# Side-chain replacements in a minibinder against a bacterial transcriptional regulator

A tryptophan near the end of the last helix is the most distinctive residue of this site on a transcriptional regulator from the Terrabacteria group. Its broad indole ring belongs to a largely hydrophobic surface, bordered by arginines, that continues into a short tail.

Target sequence: MSAVLSGGLNFPAKTLRRATRAAACSPFRLGLFLALRQTAVPLQDIAGTAGIAQGYSRRNLNELIAENELMWLMQVGLLRREVDGQGLTNRFRLTPLGQQLVLIWQQQGDRLPPAGLRDRFYNAVCRWLRLPF

Starting minibinder: MIKVEIYYKYFIELIKELKEIAKEDGIKKLDKYLDFLYKYVNSNDIKDEENLKKVYYYLKQVFKYLFGLNVDIIPAGGDKLVFYINKLV

Backbone model:
Amino acid sequence: MSAVLSGGLNFPAKTLRRATRAAACSPFRLGLFLALRQTAVPLQDIAGTAGIAQGYSRRNLNELIAENELMWLMQVGLLRREVDGQGLTNRFRLTPLGQQLVLIWQQQGDRLPPAGLRDRFYNAVCRWLRLPF
Amino acid sequence: MIKVEIYYKYFIELIKELKEIAKEDGIKKLDKYLDFLYKYVNSNDIKDEENLKKVYYYLKQVFKYLFGLNVDIIPAGGDKLVFYINKLV
Repeated sequence: MSAVLSGGLNFPAKTLRRATRAAACSPFRLGLFLALRQTAVPLQDIAGTAGIAQGYSRRNLNELIAENELMWLMQVGLLRREVDGQGLTNRFRLTPLGQQLVLIWQQQGDRLPPAGLRDRFYNAVCRWLRLPF
Repeated sequence: MIKVEIYYKYFIELIKELKEIAKEDGIKKLDKYLDFLYKYVNSNDIKDEENLKKVYYYLKQVFKYLFGLNVDIIPAGGDKLVFYINKLV
């Protein structure tokens, strides 16, 4: 995947591929990432039946599982937790990398880029072996 | 060569996810290897030397088939594994 930038920061192609692969392999739908462009989204809206009803998740994920999946997206640089005066919240926002990637995905279609079988295996290996690819 | 050290619990999560992916897509070439790995992970005894040798062999086949990579796995102290990963030529 080439580095495609629409007037923003210039991210390495490797960084773009890693984050895109993670998002595409995640249980989350494009609708979540579009919502994240507009506002911070609380974990409670992503997990459980709420996540299904909102169109944010493909599966009914309990809060622990949903948070673990979101943490992987934070590790690849797509998301961050929102911080307020009390510290870290239970709400998530897009990073600058995430903002640019979601715009690219919207321009290419109304769905996340497809994840092939090798992408899914590779994502799993990178996630659990903590590889930087 | 890439060297990584991870806790056994993360290795268990890797195996579980690889098996689920293979199940969903019906990859027959890897069924034997992933079925064994999945069964072994459910026993939760990855530290047994005989079982680790089998896990090592089958995981090596999975990495070779999927990525063209050679992987060597060595037990380390403290519930950890060390992976040495390099490209097959």

The structures and binding outcomes described here are all computed, not measured.

The site spans target residues 117 to 133, and all lower numbers refer to the 89-residue binder. In the starting design, helix 1 lies against the target helix, with L14 among A124, V125, W128 and L129. E17 hydrogen-bonds to W128, while E24 and D25 form salt bridges with R120. Several nonpolar side chains surround target F121, and strands 1 and 3 meet the tail. Each variant is made from, and compared with, the best design so far, called the reference.

## E5L+E17K+F63Y+L66F

Predicted affinity is far lower with these four replacements. K17 lies against target W128 but cannot accept the hydrogen bond that glutamate did. On helix 3, Y63 loses contact with V125 and L129, and F66 with F121, suggesting that the bulkier side chains fit poorly. Position 5 makes no lasting contact in either form.

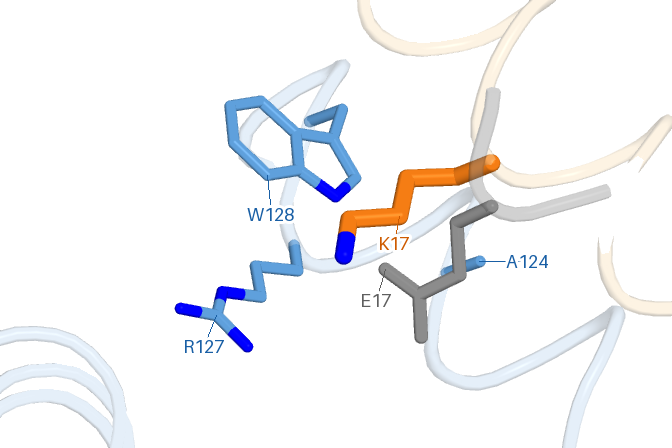
E17K beside target A124, R127 and W128, with the old side chain gray, the new one orange and target residues blue. These views use one predicted model apiece and draw its polar contacts as dashes; some don't hold up in repeat predictions, and the text doesn't count them.

## L14V+F63Y

This pair gives a much poorer predicted binder, which cannot be placed reliably on the target. L14 and F63 both touch target V125 and L129 in the reference. Shortening one and adding a hydroxyl to the other may spoil this shared nonpolar patch.

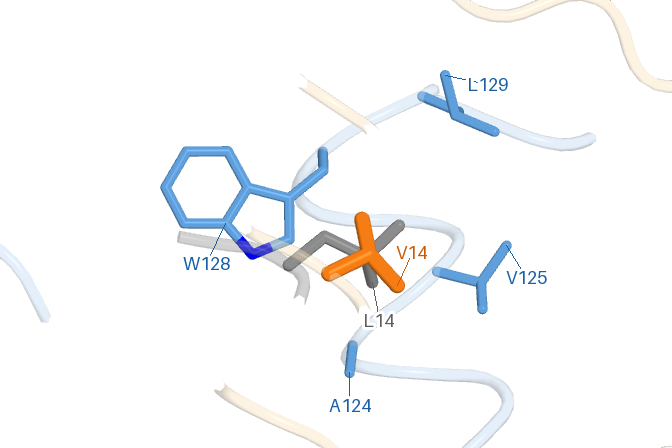
L14V with target A124, V125, W128 and L129.

## E24R+I27R+L66F+F83Y

The modelled interface deteriorates sharply. R24 puts a positive charge beside target R120, so repulsion probably takes the place of the salt bridge. In the binder's loop, R27 still reaches L117 but loses F121. F66 and Y83 retain the contacts of their predecessors, with F121 and L129 respectively.

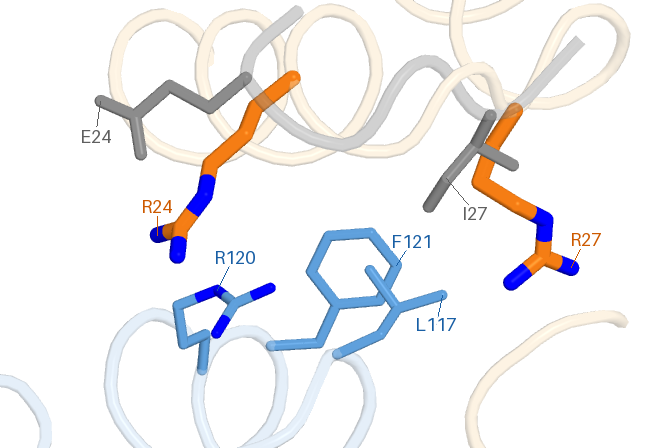
I27R and E24R with target L117, R120 and F121.

## L14I+E24Q

The variant is expected to be a much weaker binder, and no dependable bound arrangement emerges. Isoleucine branches closer to the backbone than leucine, which may hinder its fit near target V125, and glutamine lacks the charge that paired with R120. Either could contribute.

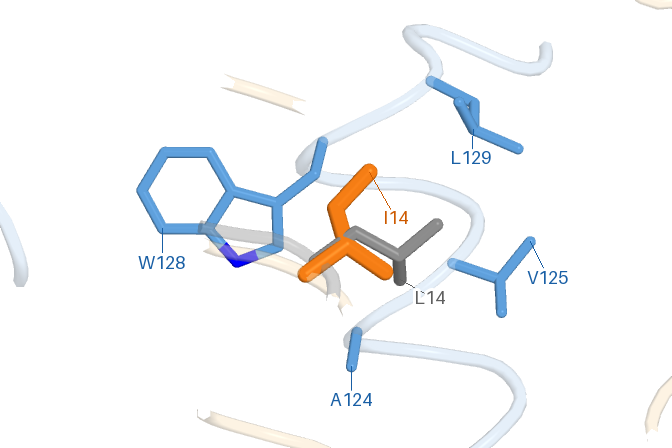
L14I with target A124, V125, W128 and L129.

## L14M+E17W+I21K+L66Y

This combination is computed to be highly unfavorable. The binder's placement is uncertain, so any explanation rests on the old contacts. Tryptophan removes the carboxylate that bonded to target W128, and lysine brings a positive charge to where I21 lay against R120 and F121.

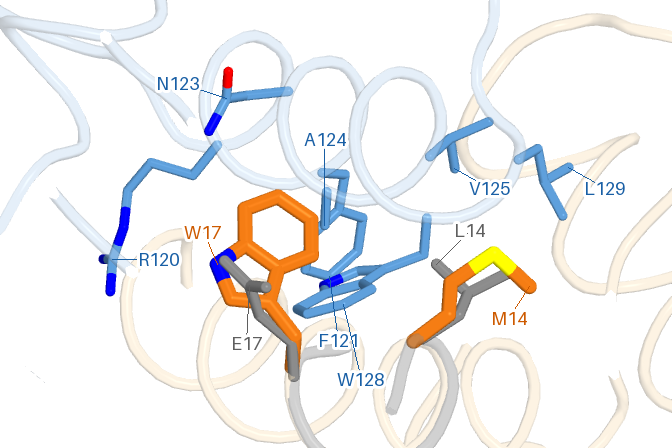
E17W and L14M, overlaid on the reference pose, near target F121, A124, V125, W128 and L129.

## Y10N+E24D

Predicted affinity is essentially unchanged, and the starting design remains the reference. N10 only grazes target W128, where tyrosine rested against it, while the shorter D24 preserves the salt bridge with R120. The ring at position 10 therefore seems dispensable in this setting.

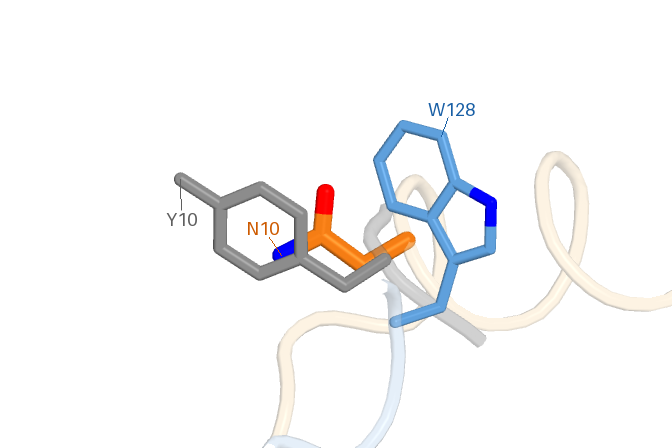
Y10N with target W128.

## L14G+L18I+I27G+L30R

A far poorer predicted binder results, with no well-defined position on the target. The glycines remove side chains that covered the target helix, and arginine introduces a charge where L30 met F121. Since L18 and I27 also touched that ring, its nonpolar enclosure is probably disrupted.

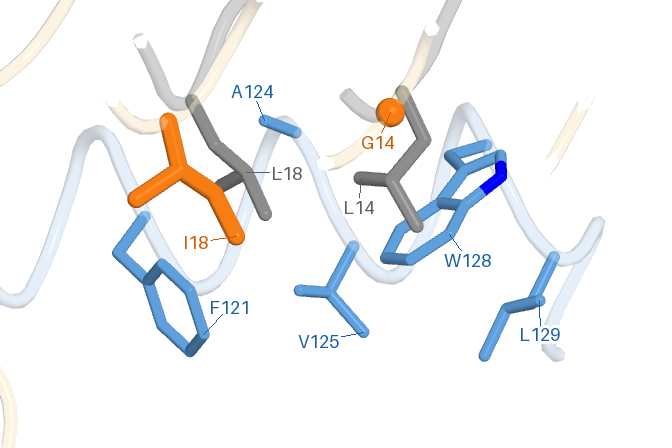
L14G and L18I with target F121, A124, V125, W128 and L129.

## Y8I+L66A

The modelled interface improves, and this variant becomes the reference. On helix 3, A66 still touches target F121, and its backbone gains a hydrogen bond to R118. A smaller side chain may allow a closer approach, consistent with the poor showing of variants bearing aromatic rings here. Position 8, on helix 1, has no persistent target contact before or after, but an indirect contribution remains possible.

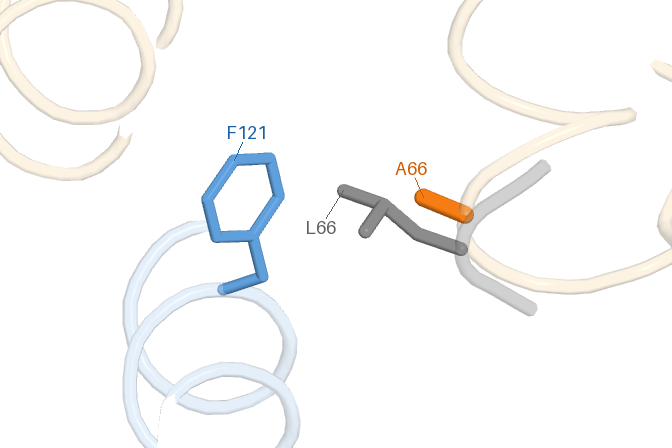
L66A with target F121.

## I2L+E13L+E24D+I85V

These replacements are computed to be unfavorable and are not kept. L2 adds target L131 and P132 to the existing contact with F133, L13 stays against W128, and position 85 remains only loosely engaged. D24, however, now scarcely reaches R120. Loss of that salt bridge may outweigh the gains at the tail, although aspartate sustained it in Y10N+E24D.

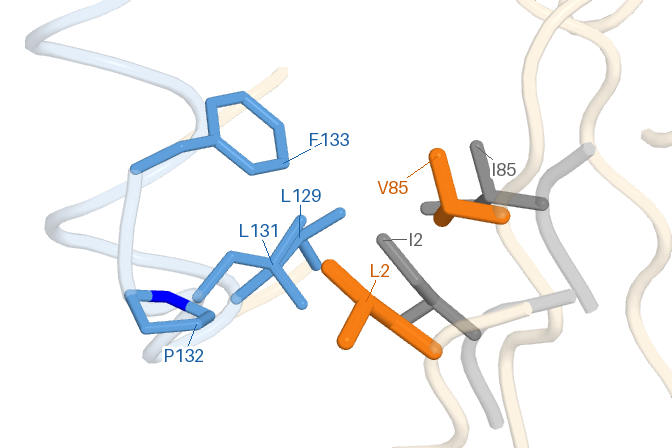
I2L and I85V with target L129, L131, P132 and F133.

## E5L+I85V

Predicted affinity is much lower, and the bound geometry is unresolved. The contacts do not explain this: in the reference, E5 on strand 1 has no stable target partner, and I85 on strand 3 merely brushes L129 and L131.

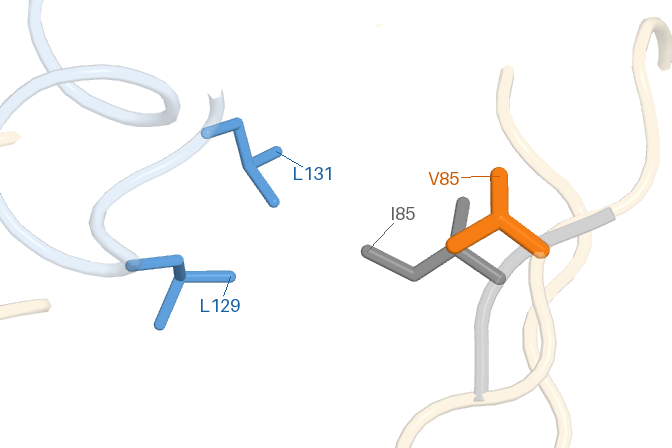
I85V, overlaid on the reference pose, with target L129 and L131.

## E13D+L14I+E24A+L34F

This variant is expected to bind far more weakly and yields no trustworthy model of the complex. Like L14I+E24Q, it combines a β-branched residue at position 14 with removal of an acid facing target R120, so the cause may be shared. D13 also shortens a side chain that touched W128, whereas L34, on helix 2, had no regular target contact.

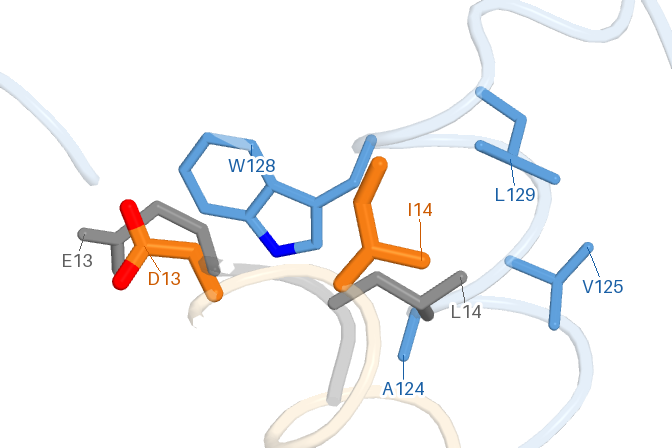
L14I and E13D, overlaid on the reference pose, with target A124, V125, W128 and L129.

## V4S+E13I+I27L+F67L

The result is a better predicted binder, and all four replacements are carried forward. On strand 1, S4 trades valine's contact with target L131 for a hydrogen bond to the backbone of L129. L67 keeps the contacts with F121, Y122 and V125 and adds a backbone hydrogen bond to R118. I13 offers W128 a wholly nonpolar neighbor, and L27 stays on L117.

Elsewhere, binder I2, F63 and L69 gain contacts with target P132, L129 and F133, respectively. Adding hydrogen bonds while extending the packing plausibly explains the gain, though no single replacement can be credited.

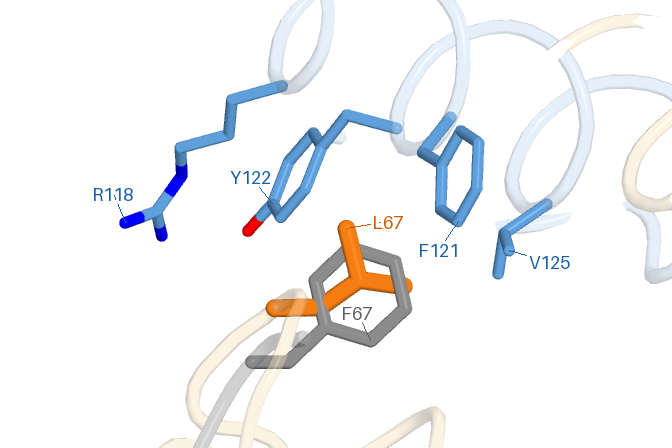
F67L with target R118, F121, Y122 and V125.

## L14W+D25I

With this pair, the modelled interface deteriorates greatly. W14 hydrogen-bonds to the backbone of target A124 and still meets V125, W128 and L129, while I25 keeps L117 but forfeits the salt bridge with R120. Surrounding contacts shift: binder L18 gains V125 and L34 gains F121, but I6 loses R130, E17 loses A124 and L27 loses L117. Displacement by the large indole, the missing charge or both may be responsible.

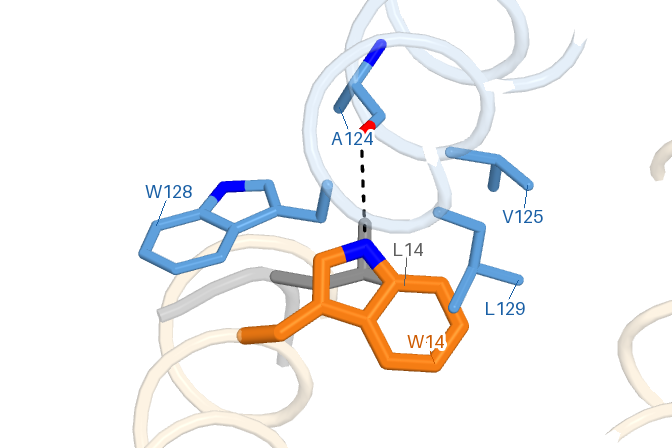
L14W with target A124, V125, W128 and L129.

## I6V+L14Y+E17Q+D25S

The set is computed to be strongly unfavorable, leaving the binding mode undetermined. Serine cannot replace the charge of D25 beside target R120, and tyrosine brings a hydroxyl into the nonpolar surroundings of position 14. Q17 may also be a poorer hydrogen-bond partner for W128.

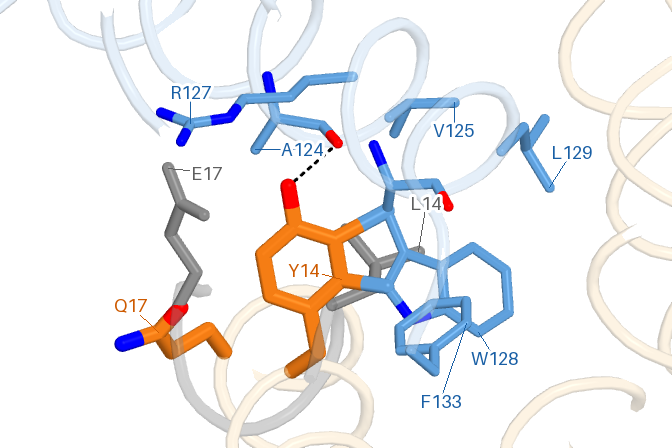
L14Y and E17Q with target A124, V125, R127, W128, L129 and F133.

## I6V+I85V

Predicted affinity is higher, making this variant the new reference. On strand 1, V6 maintains the contacts with target L129 and R130. On strand 3, V85 reaches F133 as well as L131, although binder F63 loses L129. The smaller side chains may let the tail settle against the strands. Both appeared in poorer variants earlier, so any benefit seems to depend on the accompanying residues.

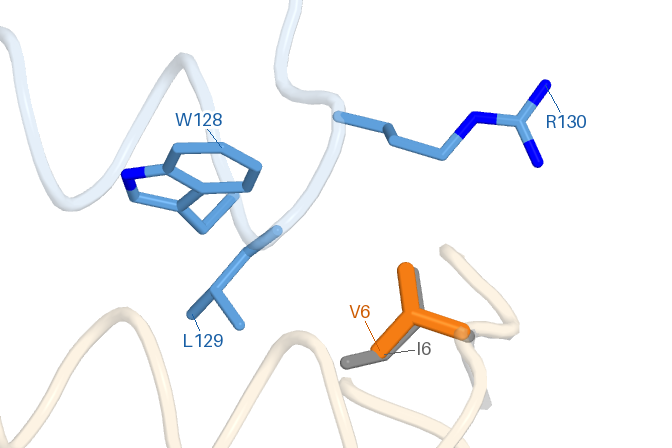
I6V with target W128, L129 and R130.

## L14F+E17T

The variant is expected to bind about as well as the reference, which is retained. F14 touches the same target residues as leucine, whereas T17 keeps A124 but lacks the hydrogen bond to W128. Gains elsewhere, including a hydrogen bond from binder S4 to the backbone of R130, may offset this and other losses, such as the contact of V62 with F121. Position 14 can thus accommodate a phenyl ring, at least alongside T17.

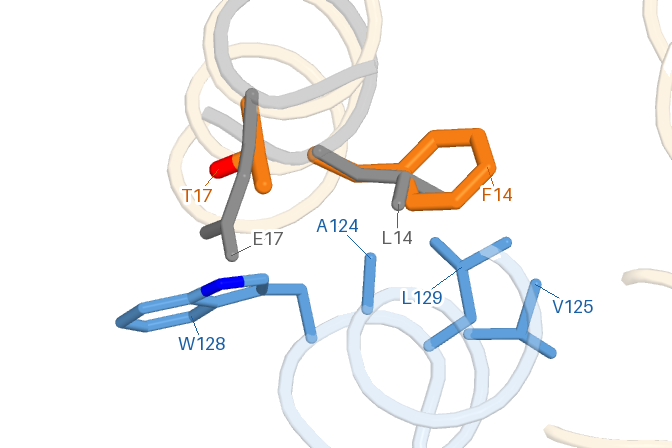
L14F and E17T with target A124, V125, W128 and L129.

## V4S+I6V+Y8I+E13I+I27L+L66A+F67L+I85V

The best design overall accumulates these eight replacements. It is a far better predicted binder than the starting design, and its interface is modelled with confidence.

Final sequence: MIKSEVYIKYFIILIKELKEIAKEDGLKKLDKYLDFLYKYVNSNDIKDEENLKKVYYYLKQVFKYALGLNVDIIPAGGDKLVFYVNKLV

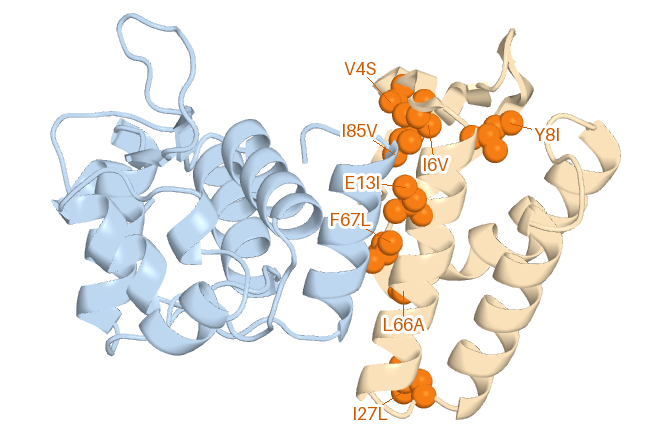
The whole final complex, with the target pale blue, the binder pale orange and side chains that differ from the start as orange spheres.

## What the target asks of a binder

The predictions favor a continuous nonpolar face against the target helix. At its center, binder position 14 suits leucine, with phenylalanine tolerated alongside T17. Y10, I13 and E17 flank target W128, although neither the tyrosine ring nor the glutamate's hydrogen bond appears indispensable. L18, I21, L30, V62 and L67 enclose F121, F63 covers V125, and acids at positions 24 and 25 pair with R120.

Around this core, the favored designs use smaller side chains. Alanine at 66 and leucine at 67 accompany backbone hydrogen bonds to target R118, and serine at 4 bonds to the backbone of L129. Valines at 6 and 85, introduced together, join I2 in holding the tail.

The predictions disfavor removing or reversing the negative charges facing R120, placing basic residues around F121, and enlarging positions 63 and 66. They also disfavor variants with E5L, or with glycine, valine, isoleucine, methionine, tyrosine or tryptophan at position 14. Because every variant combines replacements, each of these preferences is an inference.